Engineer: A loop methionine sits among several binder side chains at this site on our target, a DUF3887 domain-containing protein.

The target sequence is: MSFSTVDFKVFEKKLASAVDSAGSLDEIEAWLRAQQGVKSVQLTDYLMKSNPPQREFIVEFKMQNGSTVKKIVNIFDLGNRQFEFHELRDE

The starting 64-residue minibinder is: QPVLSEAEFDRVQARQFKDQAEYYARKAARSGDRAAVIREFERAAEQFARNIKEMRAENRRRLQ

A model of the two together, with the target as the first chain:
């Protein structure tokens, strides 16, 4: 599956739901890697420490025109194995 | 932890503070006790400021 702008809007809704249901960063990473059109996923160790802490994945998508696009998935780590999706943004 | 230019550090700081503020805005909107959420945000903002002071000092040290 290749991505378009409409696909990212749909992907973002699914991602928010998956983050709400996840019990670990590993589960979120696995979910991201399993999505059709996602080429790579890398959890960053970005330490500008908000409260609640933020975690970011760099996600690479295969686009319909054959190019790739990198986006940032930003989430809050609420503790107690709970997370909240914040933003899907351009790198 | 990447070493950031001063300008990059400022941009990341501003973004993460904004993200934090938006988190607490959503929490307040769904809370029955908005005042408690606002107090929680104030504590979080104070902790963020302390963390940034330490991280900026380390980042400047690494730029040398």
């Amino acid at each position: 599956m290749s991505f378009s702008t409409v696909d990212f809007k749909v992907f973002e809704k699914k991602l928010a739901s998956a983050v709400d249901s996840a019990g670990s960063l590993d589960e979120i990473e696995a979910w991201l890697r399993a999505q059709q059109g996602v080429k790579s996923v890398q959890l960053t160790d970005y330490l500008m420490k908000s409260n609640p802490p933020q975690r970011e994945f760099i996600v690479e998508f295969k686009m319909q025109n054959g190019s790739t696009v990198k986006k940032i998935v930003n989430i809050f780590d609420l503790g107690n194995r709970q997370f909240e999706f914040h933003e899907l943004r351009d790198e | 932890q990447p070493v950031l230019s001063e300008a990059e550090f400022d941009r990341v700081q501003a973004r993460q503070f904004k993200d934090q503020a938006e988190y607490y805005a959503r929490k307040a909107a769904r809370s029955g006790d908005r005042a408690a959420v606002i107090r929680e945000f104030e504590r979080a903002a104070e902790q963020f400021a302390r963390n940034i002071k330490e991280m900026r000092a380390e980042n400047r040290r690494r730029l040398q």

Analyst: That is target M48. Both binder helices meet its loop, and helix 1 also crosses the neighboring strands. None of these binders has been made or assayed, so every structure and outcome is a prediction.

Engineer: The first mutant combines V12A and A44Q. Binder V12 in helix 1 touches target Y46 and M48, while A44 in helix 2 touches target N51. Would switching improve our hit?

Analyst: No, it is a large predicted setback, with no reliable placement on the target. Alanine may sacrifice packing, or glutamine may crowd the loop.

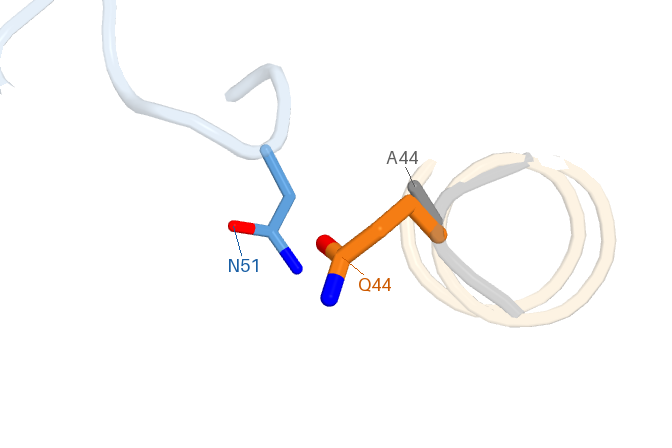
A44Q overlaid on the earlier pose near target N51, with the old side chain gray, the new orange and target residues blue. Dashes in these pictures mark polar contacts in a single prediction; the text follows the consensus of the predictions, so the two can differ.

Engineer: In helix 1, Q20 hydrogen-bonds to target N51's backbone, and Y23 rests against target P52, F76, L78 and E84. Rate Q20M with Y23F.

Analyst: Beneficial, the prediction says, so this becomes the current lead. F23 keeps those contacts, while M20 only grazes the target. Phenylalanine may suit the largely nonpolar patch, though either mutation could be responsible.

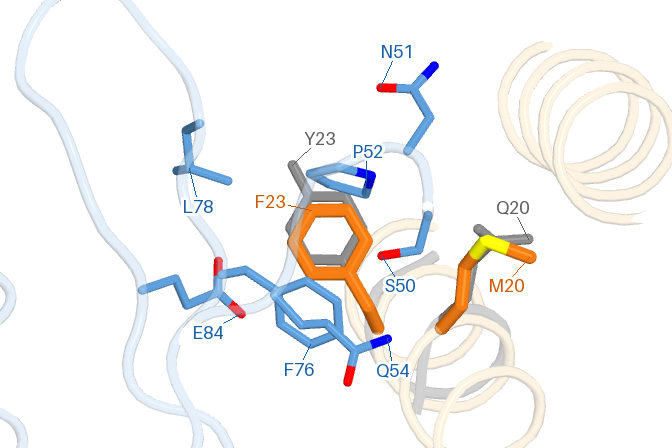
Y23F and Q20M among target S50, N51, P52, Q54, F76, L78 and E84.

Engineer: Binder E22 hydrogen-bonds to target H86, and binder N51 in helix 2 to target K49's backbone. Does E22K with N51T leave affinity intact?

Analyst: No, predicted affinity drops. Both residues still touch their partners but lose the hydrogen bonds, which plausibly explains it.

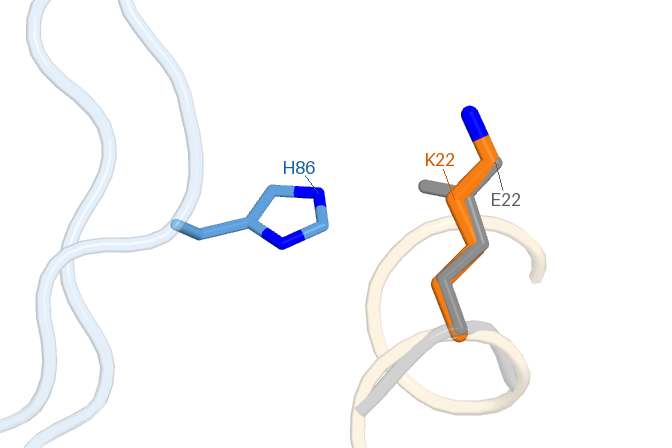
E22K beside target H86.

Engineer: Binder D19 hydrogen-bonds to target H86, near target E56 and E87. True or false: D19N binds less tightly than the current lead.

Analyst: False; it is predicted to bind more tightly and is carried forward. N19 keeps that bond and adds one to target Q54. Removing the charge probably also eases repulsion from the glutamates.

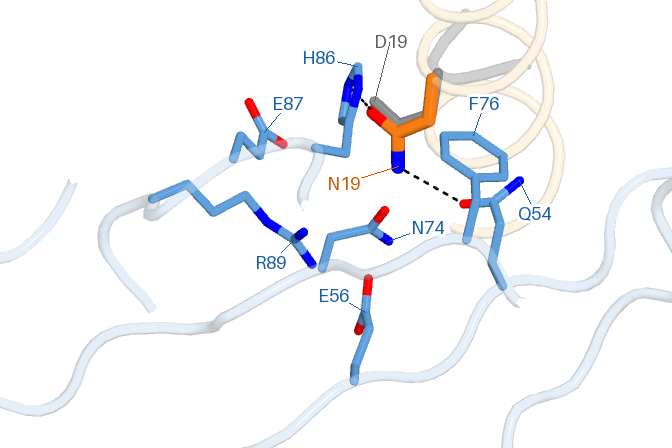
D19N near target Q54, E56, H86 and E87.

Engineer: Binder M20 skims target S50, N51, Q54 and F76. Binder R26 forms a salt bridge with target E84 and a hydrogen bond with H86. Good or bad: M20L with R26E?

Analyst: Very bad, as modelled, with no dependable pose. I suspect repulsion between the new glutamate and target E84, but leucine may contribute.

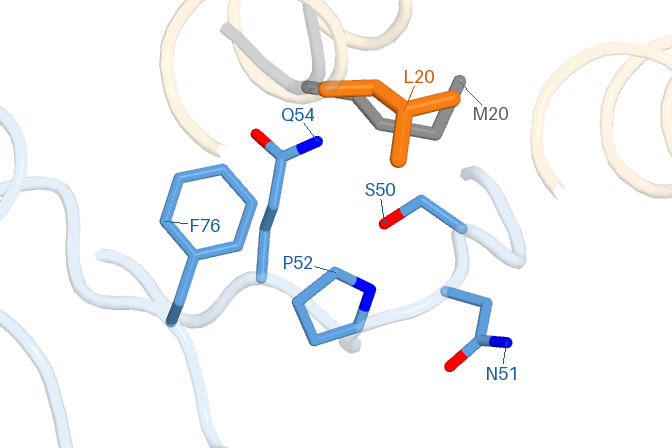
M20L overlaid on the earlier pose near target S50, N51, Q54 and F76.

Engineer: I need to at least match the current lead. Binder Q1, in the opening loop, hydrogen-bonds to target L47's backbone, and I52 in helix 2 touches target M48. Does Q1S with I52R clear that bar?

Analyst: Yes, it roughly matches in predicted binding, but isn't adopted. S1 touches target Y46, and R52 finds no lasting partner. Binder Q13 now meets target M48, perhaps compensating.

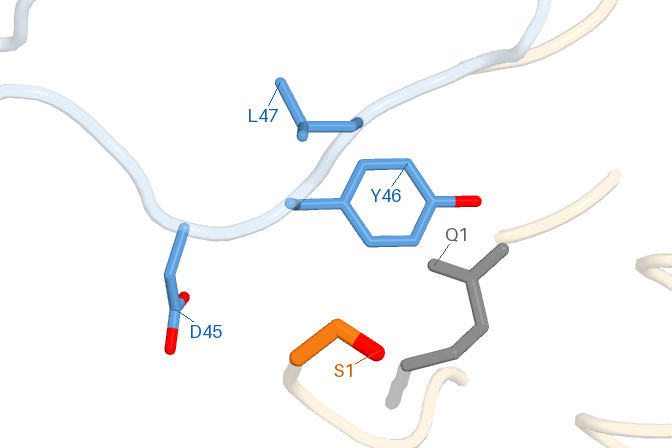
Q1S beside target D45, Y46 and L47.

Engineer: Binder M20 brushes the target loop, and F23 covers the patch around target F76. Would M20I with F23V be an improvement?

Analyst: No, a major predicted setback, leaving the pose uncertain. Valine probably cannot span the ring's patch, and both replacements are beta-branched, which helices tend to disfavor.

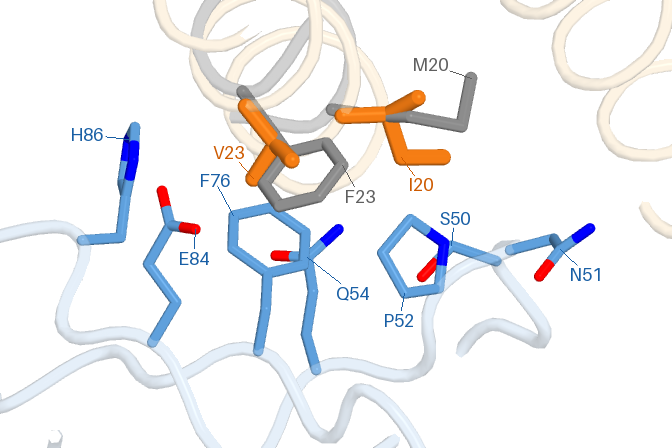
F23V and M20I overlaid on the earlier pose near target N51, P52, F76 and E84.

Engineer: F9 in binder helix 1 leans on target M48. How do you rate F9Y?

Analyst: Most likely harmful to predicted binding. Y9 still touches target M48, while binder F48 loses contact with target K49. The hydroxyl may be poorly accommodated, but the contacts give no clear cause.

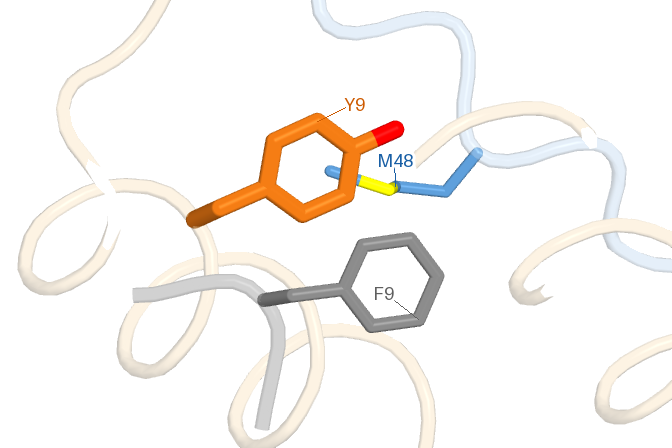
F9Y beside target M48.

Engineer: Binder Q1 touches target L47 and bonds to its backbone. Does Q1E preserve affinity?

Analyst: Yes, computed affinity is about the same, and the current lead stays. E1 only brushes target D45 and L47, suggesting that the hydrogen bond is dispensable.

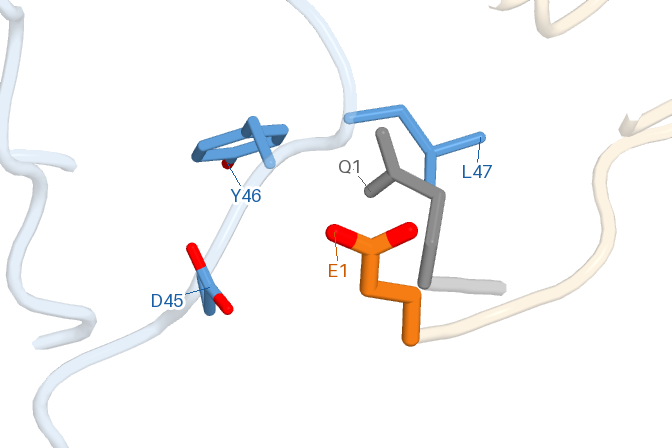
Q1E beside target D45, Y46 and L47.

Engineer: L4 in the binder's opening loop contacts target L47. True or false: L4I weakens binding.

Analyst: False; predicted binding is roughly equal, and L4 stays. I4 contacts target Y46 instead, apparently trading one nonpolar contact for another.

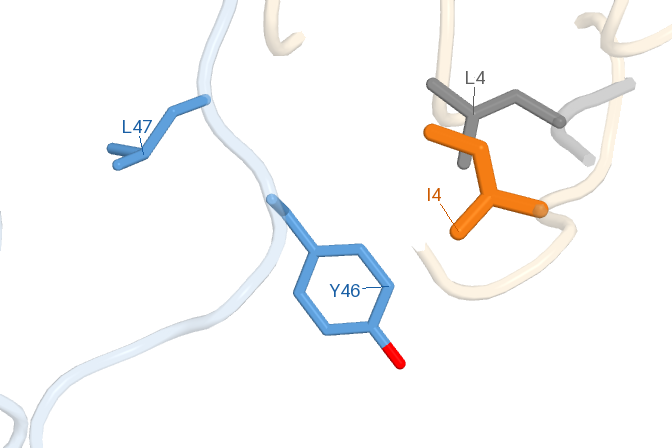
L4I beside target Y46 and L47.

Engineer: Binder F23 sits on the patch around target F76, and binder I52 on target M48. Good or bad: F23Y with I52P?

Analyst: Bad, by prediction. Y23 keeps the ring's contacts, but the proline has no stable partner, and binder N51 loses its bond to target K49. Proline may distort helix 2, though the restored hydroxyl could also matter.

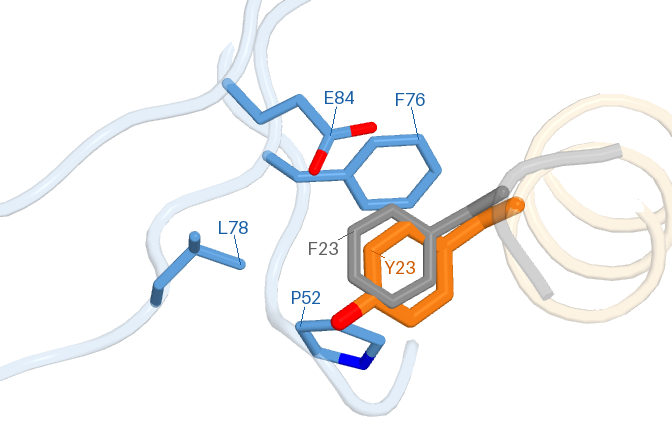
F23Y against target P52, F76, L78 and E84.

Engineer: Binder M20 lightly touches the target loop, while F48 in helix 2 lies against target M48, K49 and S50. Is M20H with F48T at least as good as the current lead?

Analyst: No, it is predicted to fall short. Both new residues hydrogen-bond to target N51's backbone, but T48 retains only S50 of the ring's partners. The bonds may not repay the lost packing.

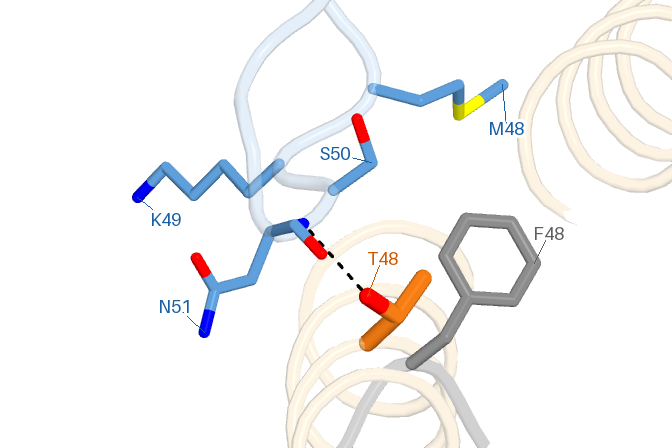
F48T beside target M48, K49, S50 and N51.

Engineer: Binder Q16 touches target M48 and Q54 and bonds to M48's backbone. Binder E22 bonds to target H86, near E87. Would Q16T with E22Q improve our hit?

Analyst: Yes, a predicted improvement, and it becomes the current lead. T16 loses that backbone bond but still touches target M48, Q22 keeps its bond, and binder Q13 gains one to target Y46. Less repulsion from target E87 may help, though neither mutation is isolated.

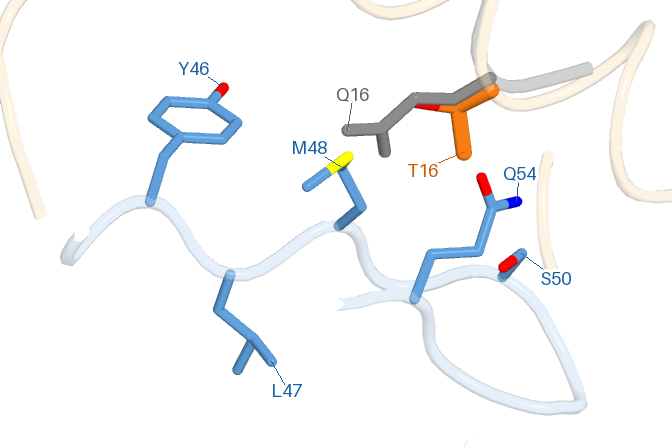
Q16T among target Y46, L47, M48, S50 and Q54.

Engineer: Binder N19 bonds to target Q54 and H86, and R26 pairs with target E84. Rate N19E with R26E.

Analyst: Severely harmful in the prediction, with no trustworthy pose. Both add negative charge facing an acidic surface, so repulsion is the likely cause.

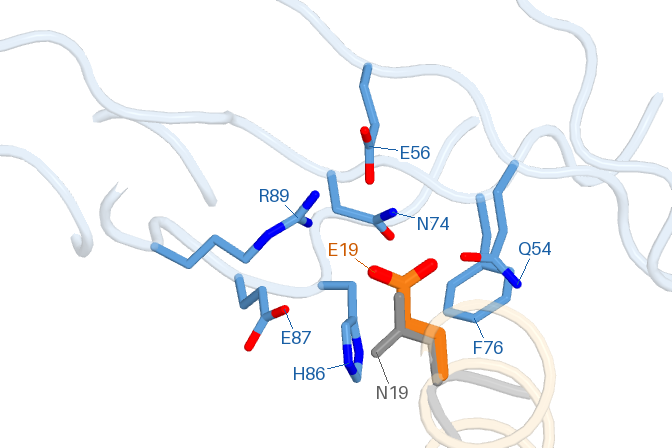
N19E overlaid on the earlier pose near target Q54, E56, H86 and E87.

Engineer: Binder Q1 contacts target Y46 and L47, and binder F48 contacts target K49 and S50. Does affinity hold with Q1I and F48Y?

Analyst: No, it is expected to drop. I1 hardly reaches the target, while Y48 keeps both partners. Since position 1 tolerates other replacements, I suspect the hydroxyl, though the contacts don't settle it.

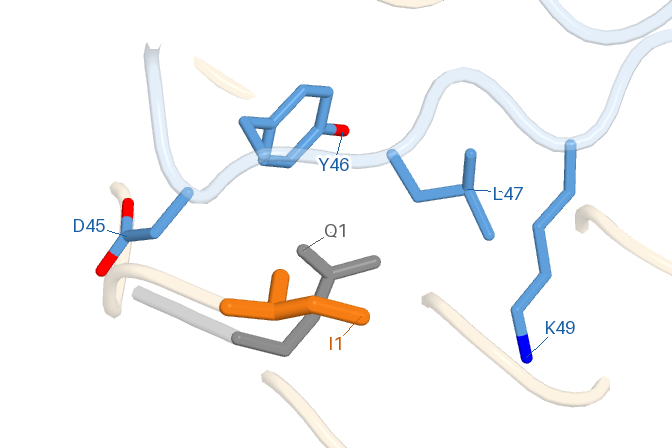
Q1I near target D45, Y46, L47 and K49.

Engineer: R15 in binder helix 1 lies against target R89, another positive charge. True or false: R15Y binds less tightly.

Analyst: False; modelled binding is roughly equal, so R15 stays. Y15 touches target M48 and hydrogen-bonds to target E87 and R89. The contacts don't explain why this brings no gain.

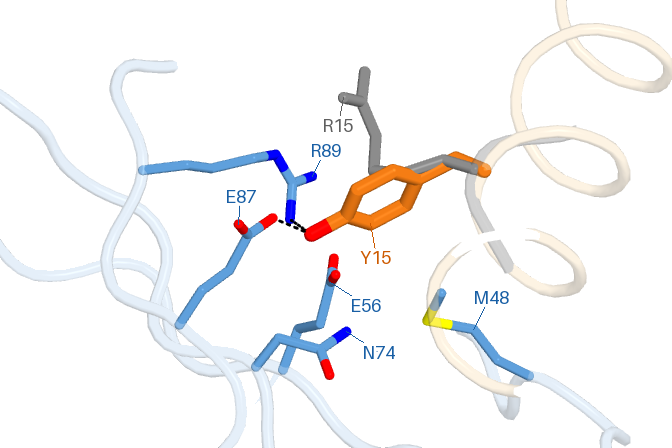
R15Y near target M48, E87 and R89.

Engineer: Which design comes out best overall?

Analyst: The one carrying Q16T, D19N, Q20M, E22Q and Y23F. It is predicted to bind far better than the start, with a confidently modelled interface.

Its sequence is: QPVLSEAEFDRVQARTFKNMAQFYARKAARSGDRAAVIREFERAAEQFARNIKEMRAENRRRLQ

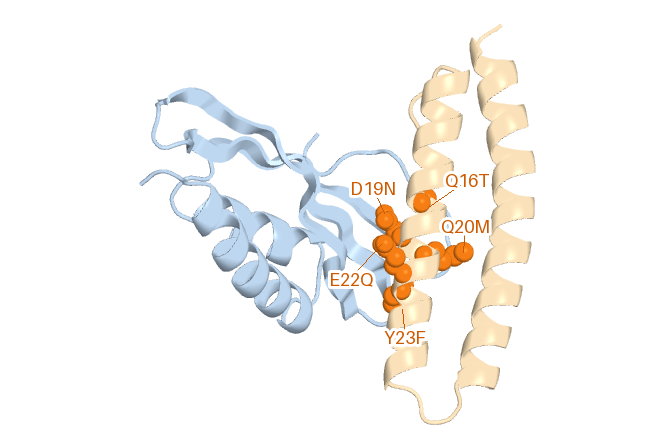
The final complex, with the target pale blue, the binder pale orange and side chains that differ from the start as orange spheres.

Engineer: What does this target want from a binder?

Analyst: The predictions favor neutral hydrogen-bonding groups facing target H86 and its acidic neighbors: binder N19, the only gain traced to a single mutation, and probably Q22. Paired mutations also point to F23 on the nonpolar patch and R26 opposite target E84.

Along the target loop, they favor phenylalanine at binder positions 9 and 48, and apparently packing from V12 and T16 and the hydrogen bond from binder N51. Binder positions 1, 4 and 15 allow some variation. The predictions argue against acids at 19 and 26 and, more tentatively, against small replacements for the rings at 23 and 48 or proline within helix 2.